Designing a minibinder against chorismate mutase

Chorismate mutase, here from a flowering plant, converts chorismate to prephenate on the way to phenylalanine and tyrosine. The binding site spans several helices and neighboring loops, mixing hydrophobic, acidic and basic residues.

Target sequence: MFLYPAGASINMNNNIRSLYFEKLLPLFIVGGDDGNYVPTVQSDLASLQSLSRRIHYGRFVAEVKYRDAPQDYEPAIRAKDRNALMKLLTSESVEEMVKRRVEKKAMVFGQNVTLGDDNDNRPRYKIDPLVISRIYGEWVIPLTKIVQVEYLLRRLD

Starting binder, 63 residues: MKDLEELFRNFDDSELDKEVLDRLNDLLKNIGARLRAERKSPKYKKAWKEFQKQLKNFEPEDN

In silico complex, binder last:
């Protein structure tokens, strides 16, 4: 297994669940109740699982970062300094690139790729690319960084 | 060991981002999943417990 064992136990799912119901869903929700509880539960669980996998990937990112430059992180790890670790893990240019990539994917996933002339000028994406960029900038990226901080704090145990 | 590290260094999180988008797009297609009041229902909470049990192996952090 690639992960250092003490870091493998990190679990942010309570935070992810709260974020999903309190912040993310209000961006999409309409009023009403159609009584289709099973498909709704299935969609919620699938969405939560995809977010959990994406955010907890931060454990692997942190392990790679630590192996590349242990000396950069070890003083902050030994000092238990979460703010110092967060600063070391923050790169505005990388985070902007991640947001731009998901924006592009959101535009592409709603579009048909055709060989001929494009007769339909409007984008055929389902989620607004600016909404997914906001979700990533405000919640996914910050939570992924918190996972990295918590992983690094345990790396020397 | 270096071979495994090189594999993870070359791994792009692009597939995980695609999965998030696919699931959120599925959510948007599902009109029932967009209804807020439905999630407060006792019927929703009962269904959640049943499907959460069936997905137990896919959510390791819910142990």
């Amino acid at each position: 297994m690639f992960l250092y064992p003490a870091g493998a136990s990190i679990n942010m799912n309570n935070n992810i669940r709260s974020l999903y119901f309190e912040k993310l869903l209000p961006l999409f929700i309409v009023g009403g109740d159609d009584g289709n509880y099973v498909p709704t539960v299935q969609s919620d669980l699938a969405s939560l699982q995809s977010l959990s996998r994406r955010i907890h990937y931060g454990r692997f990112v942190a392990e790679v970062k630590y192996r590349d430059a242990p000396q950069d992180y070890e003083p902050a790890i030994r000092a238990k300094d979460r703010n110092a670790l967060m600063k070391l893990l923050t790169s505005e240019s990388v985070e902007e690139m991640v947001k731009r990539r998901v924006e592009k994917k959101a535009m592409v996933f709603g579009q048909n790729v055709t060989l001929g002339d494009d007769n339909d000028n409007r984008p055929r994406y389902k989620i607004d690319p600016l909404v997914i960029s906001r979700i990533y900038g405000e919640w996914v990226i910050p939570l992924t960084k918190i996972v990295q901080v918590e992983y690094l704090l345990r790396r020397l145990d | 060991m270096k071979d495994l590290e090189e594999l993870f260094r070359n791994f792009d999180d692009s597939e995980l981002d695609k999965e998030v988008l696919d699931r959120l797009n599925d959510l948007l297609k599902n009109i029932g999943a967009r209804l807020r009041a439905e999630r407060k229902s006792p019927k929703y909470k009962k269904a959640w417990k049943e499907f959460q049990k069936q997905l137990k192996n896919f959510e390791p952090e819910d142990n």

All structures and binding effects here come from computation, not measurement. Each design mutates the best one so far, called the working design.

Problem: Judge the D13G and R36G design: does predicted binding drop?

Solution: No, it climbs. Binder D13, in the first helix, gives up salt bridges to target R54 and R101. Binder position 36, at the start of the second helix, trades packing against target I29 for a backbone hydrogen bond to V30. Glycine's flexibility may suit that target loop, though neither mutation is tested alone. Both are kept.

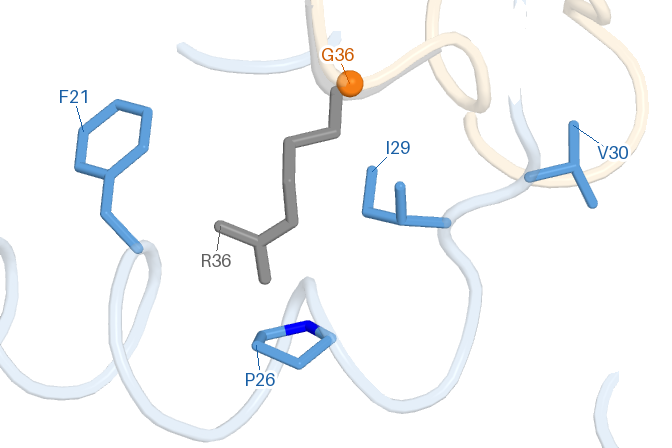
R36G near target I29 and V30, with the old side chain in gray, the new residue in orange and target residues in blue. Only one of the repeated predictions is pictured each time, with dashes for its possible hydrogen bonds; some don't hold up in repeat predictions, and the text doesn't count them.

Problem: What verdict describes the predicted binding effect of N25K, L35F and N63E?

Solution: None. Binder K25 loses a hydrogen bond to the backbone of target I127, while binder F35 covers more of the target loop from V30 to D34. The binder's last residue had little contact to lose. Gains and losses may roughly cancel, and the working design stays.

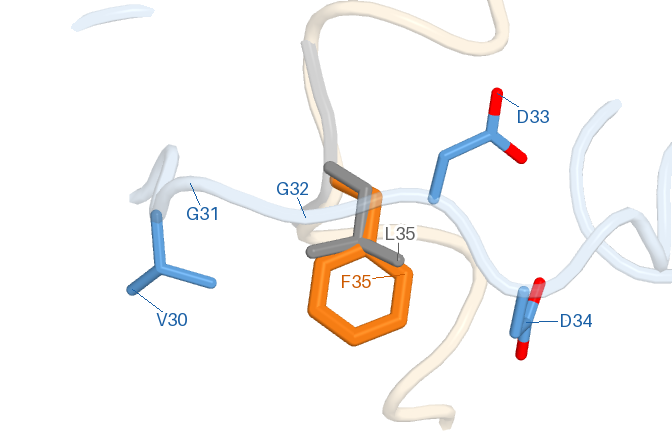
L35F beside target residues V30 through D34.

Problem: Is G32S predicted to be a gain-of-affinity mutation?

Solution: Yes, modelled affinity improves. Glycine in this binder loop only brushes target D34 and T40. Serine hydrogen bonds to target D34 and N36, and its backbone bonds to T40. A small hydroxyl group seems well matched to this polar spot. G32S is kept.

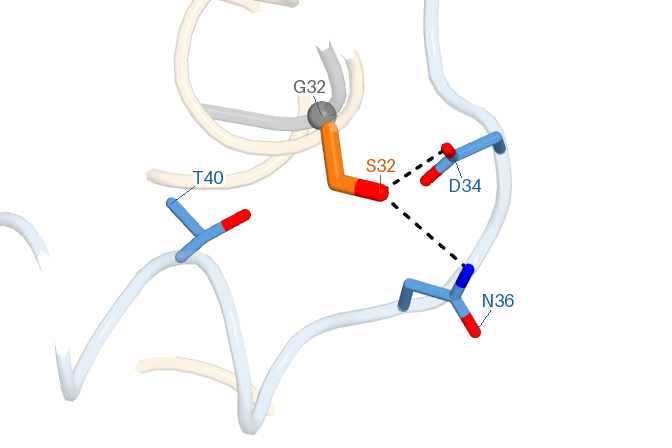
G32S with target D34, N36 and T40.

Problem: Up, down or flat: how does F51L affect predicted binding?

Solution: Down. From the binder's third helix, both side chains touch target V38, V41 and Q42, so their partners don't explain the drop. The larger ring may fill the space better. F51 stays.

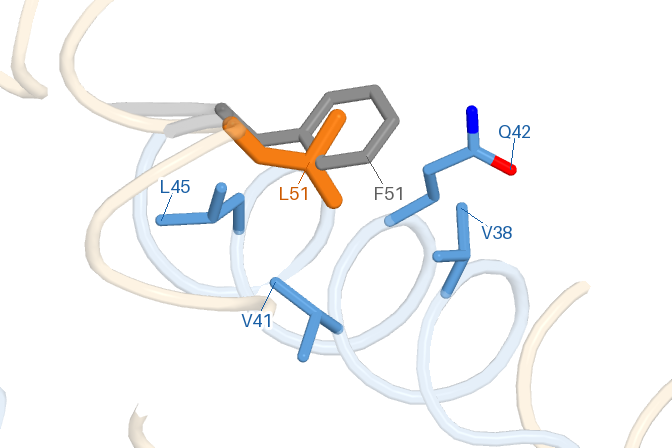
F51L against target V38, V41 and Q42.

Problem: With L28R and A37P, does predicted binding drop?

Solution: Yes, sharply. Binder R28 still reaches target F28 and I127 and bonds to the K126 backbone, but brings a charge among hydrophobic groups. Binder P37 loses alanine's backbone hydrogen bond with target G32, plausibly because proline has no amide hydrogen. Neither is kept.

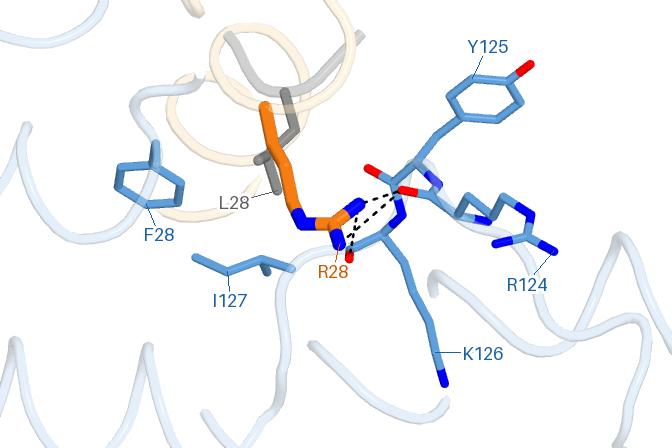
L28R near target F28, K126 and I127.

Problem: What is the predicted binding consequence of F11Q, N30T and N63D?

Solution: Decline, and a large one. Binder Q11 replaces aromatic packing on target Y57 with a backbone hydrogen bond, and the binder's tip loses its faint contacts. Binder T30 drops the bond to target P39, and nearby S32 loses its bonds to target D34 and N36, suggesting a disturbed loop. All are discarded.

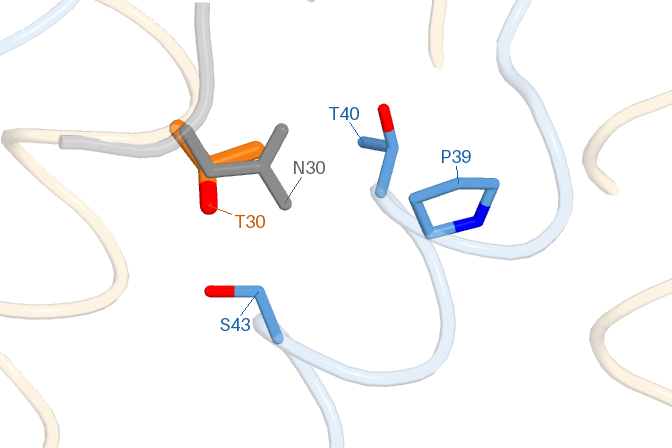
N30T beside target P39, T40 and S43.

Problem: Do R9Y, A37R and L55Y bring a predicted gain in affinity?

Solution: Yes, computed affinity improves. Binder L55 only grazes target L45, whereas the larger tyrosine lies across L45, A46 and Q49. Binder R37 keeps its backbone bond to target G32 and adds packing there. Binder Y9 stays on target V64 but loses a salt bridge to D68. Broader packing may explain the shared gain, and all three carry forward.

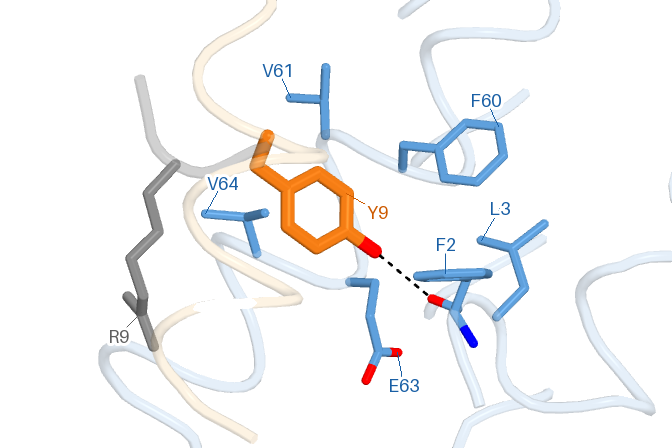
R9Y near target F60, V61 and V64, with the old binder laid onto the new pose.

Problem: Do G13F, L27R and E59K send predicted binding up, down or leave it flat?

Solution: Far down. Binder F13 adds packing around target R54 and Y57, and binder K59 hardly engages. Binder position 27, late in the first helix, leaves target Y20, L25 and F28 for a salt bridge with D44. That may be a poor exchange, or the new ring may crowd the helix. None is kept.

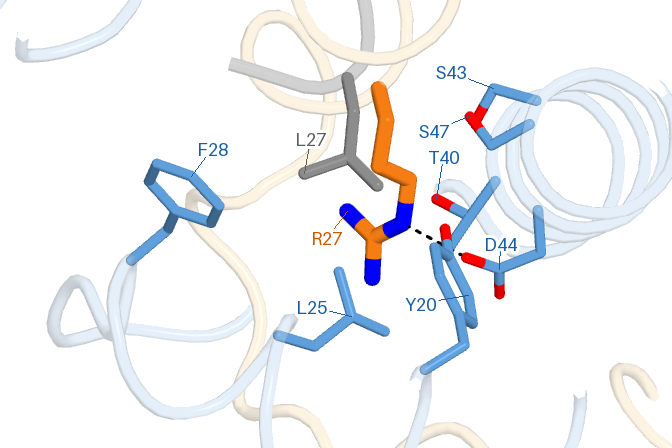
L27R among target Y20, L25, F28 and D44.

Problem: Judge N25S with F51L: does predicted binding drop?

Solution: Yes, steeply. Binder S25 bonds to the target backbone at Y125 instead of I127, and binder L51 touches target V41 instead of V38 and Q42. F51L has already fared poorly alone, so it probably contributes, while serine's share is unclear. The working design stands.

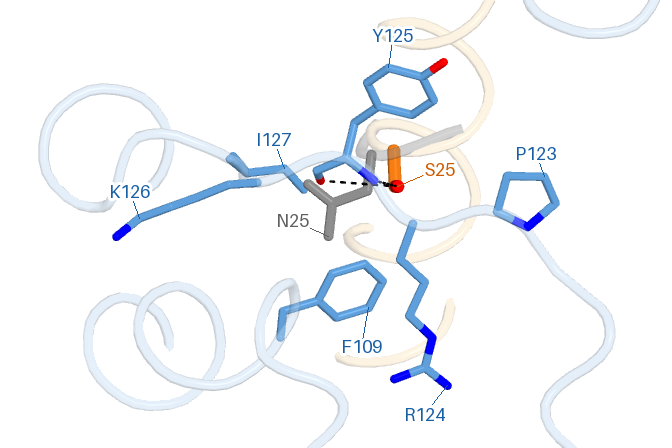
N25S near target F109, Y125 and I127.

Problem: Which word sums up the predicted binding effect of F11I, Y44L and F58T?

Solution: Decline, a severe one. The design has no reliable modelled placement, so its new contacts are unknown. Beforehand, binder F11 makes a backbone bond to target Y57, binder Y44 rests on target T40 and V41 and bonds to D44, and binder F58 meets target N13, R17 and L48. Removing these rings together may cost too much surface. All three stay as they were.

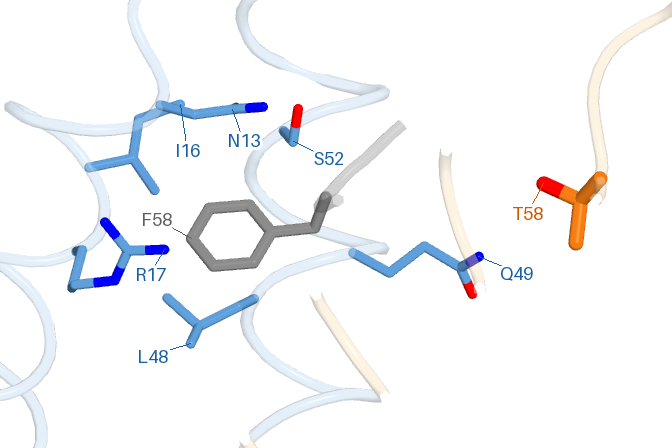
F58T near target N13, R17 and L48, with the variant laid onto the earlier design's pose.

Problem: Is the combination of D12Y, S14G and L27H predicted to gain affinity?

Solution: No, it reduces expected affinity. Binder Y12 finds no lasting partner, and binder G14 loses serine's hydrogen bond to target K105. Binder H27 bonds to target Y20 and D44 but gives up packing on L25 and F28, perhaps another unfavorable swap of hydrophobic contact for polar. None carries forward.

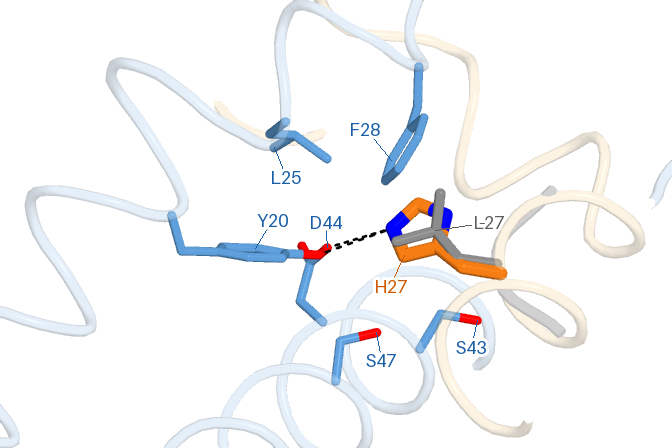
L27H with target Y20, S43 and D44.

Problem: Up, down or flat: where do L27R and R39Y take predicted binding?

Solution: Down, by a lot. Binder R27 again pairs with target D44, leaving Y20 and F28. In the binder's second helix, Y39 retains target F21 but loses L25, T40 and the original salt bridge to D44. Supplying that bridge from another position apparently cannot make up for the losses. Both are discarded.

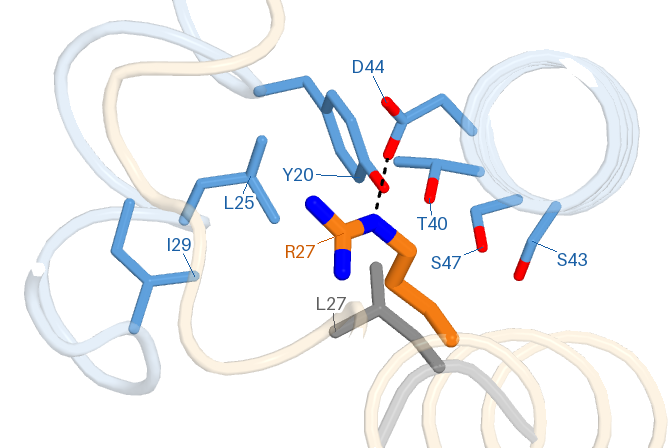
L27R near target L25, S43 and D44.

Problem: With L4Y, G13V and E38A, does predicted binding drop?

Solution: No, it climbs. Binder E38 makes hydrogen bonds but sits close to the like charges of target D33 and D34. Alanine presumably relieves that repulsion, while keeping contact with target D33 and Y37 and bonding to the G32 backbone. Binder V13 adds packing on target R54 and Y57, and binder Y4 loses contact with target F2. The credit cannot be divided, and all three are kept.

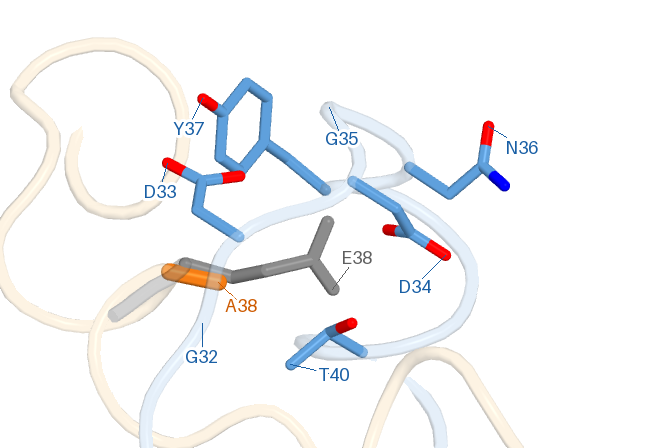
E38A beside target G32, D33, D34 and Y37.

Problem: What do V20A, L24V and F51L mean for predicted binding?

Solution: Decline, a steep one. Binder A20 loses valine's hold on target S50, L51 and R54. Binder position 24 moves from target I127 to V102, and position 51 from target V38 and Q42 to V41. The binder's placement shifts, possibly because the smaller side chains no longer seat its helices. None is kept.

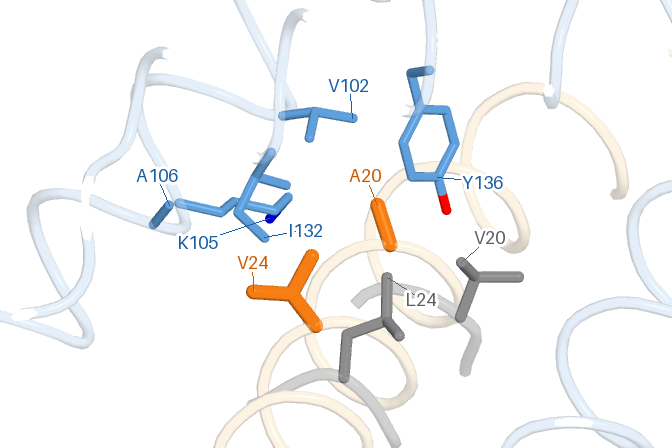
L24V and V20A near target V102 and Y136, with the old binder laid onto the new pose.

Problem: Are D17I, N25S and Y55L together predicted to raise affinity?

Solution: No, modelled affinity falls. Binder I17 still packs but cannot reproduce aspartate's salt bridge to target R54 or hydrogen bond to Y136. Binder S25 loses the bond to target I127, and binder L55 no longer reaches target A46. Any of these could matter, and the working design is unchanged.

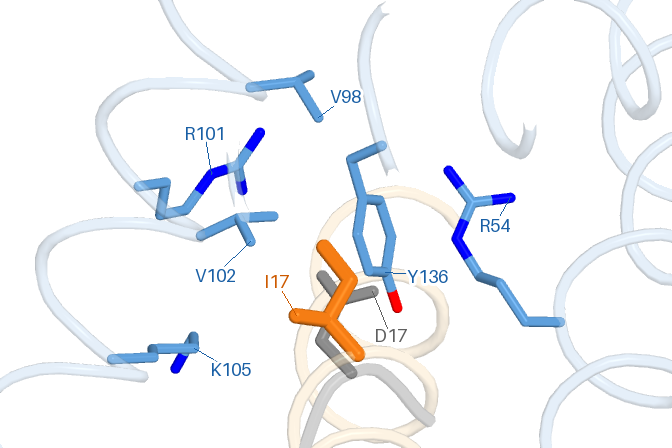
D17I among target R54, V102, K105 and Y136.

Problem: Is predicted binding up, down or flat with M1W and S41F?

Solution: Down. Binder M1 lies against target V64, K65 and D68, whereas tryptophan finds no stable contact. Between the binder's last two helices, F41 touches target G35 instead of Y37. The larger side chains may fit poorly, and both are dropped.

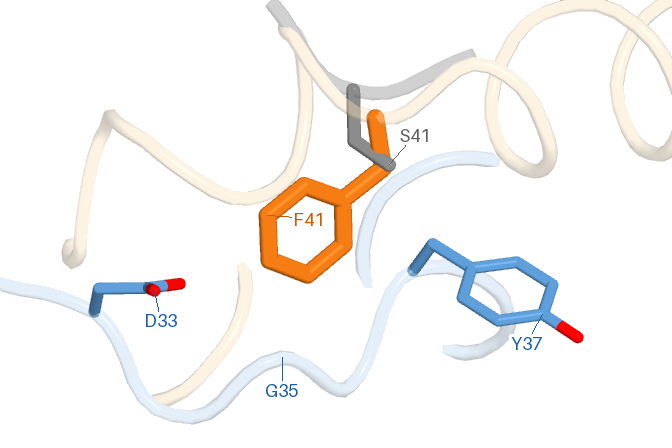
S41F with target D33, G35 and Y37.

Problem: Judge L21D with E61T: does predicted binding drop?

Solution: Yes, heavily. Binder L21 nestles among target V102, K105, A106 and I132. Aspartate abandons that largely nonpolar patch for target R54 and Y136. In the binder's tail, T61 still bonds to target N14 but loses N11. The lost leucine packing is the likelier cause, though it is not isolated. Neither is kept.

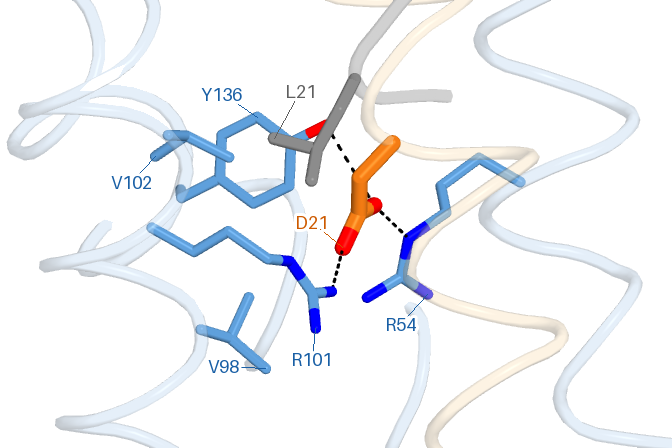
L21D near target R54, V102 and Y136, with the old binder laid onto the new pose.

Problem: What verdict fits the predicted binding effect of L16F and A38D?

Solution: Decline, by a wide margin. Binder F16 keeps leucine's partners, target R53, R54 and Y57. Binder D38 returns a negative charge to the acidic target loop, and both it and binder R37 lose backbone bonds to target G32. Repulsion is plausible, though the bulkier ring may contribute. Both are discarded.

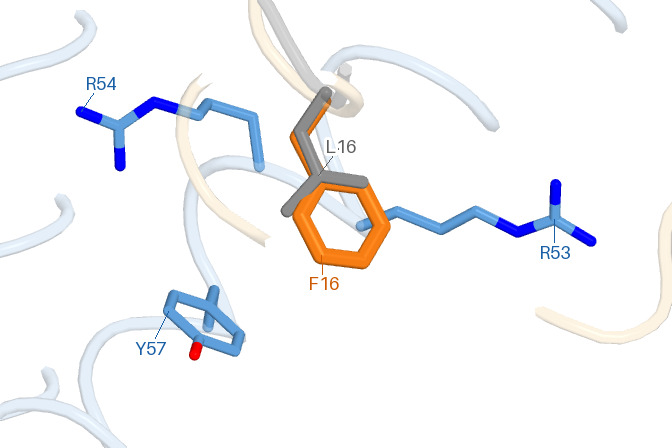
L16F against target R53, R54 and Y57.

The best design overall carries L4Y, R9Y, D13V, G32S, R36G, A37R, E38A and L55Y relative to the start. It is predicted to bind far better, with a confidently modelled interface.

Final sequence: MKDYEELFYNFDVSELDKEVLDRLNDLLKNISARLGRARKSPKYKKAWKEFQKQYKNFEPEDN

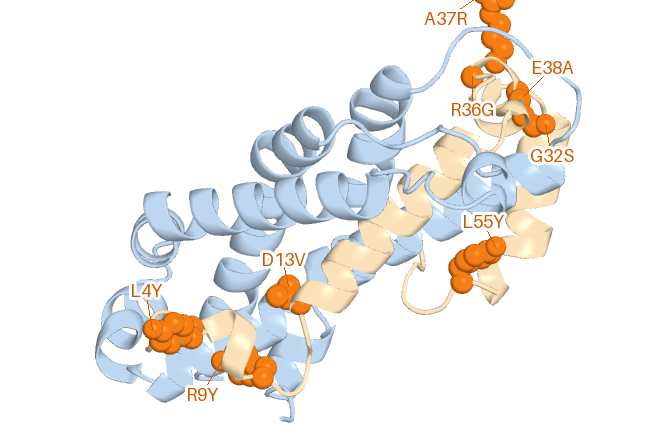
The final complex, with the target in pale blue, the binder in pale orange and side chains that differ from the start as orange spheres.

What does this target want? Along the binder's first helix, the predictions favor aliphatic side chains at 13, 16, 20, 21, 24, 27 and 28, with D17 facing target R54 and Y136. Beside the acidic target loop, they favor small, uncharged binder residues: serine at 32 for hydrogen bonding, and glycine at 36 and alanine at 38 where the backbones meet. Farther along, they favor binder R39 paired with target D44, and aromatic rings at binder positions 44, 51, 55 and 58. Binder W48 also packs broadly but is never varied.

Only G32S and F51L are tested alone, so the other preferences are inferences from combinations. With that caution, the predictions favor avoiding charge at binder positions 21, 27 and 28, an acid at 38, proline at 37, and smaller replacements for the hydrophobic side chains that seat the helices.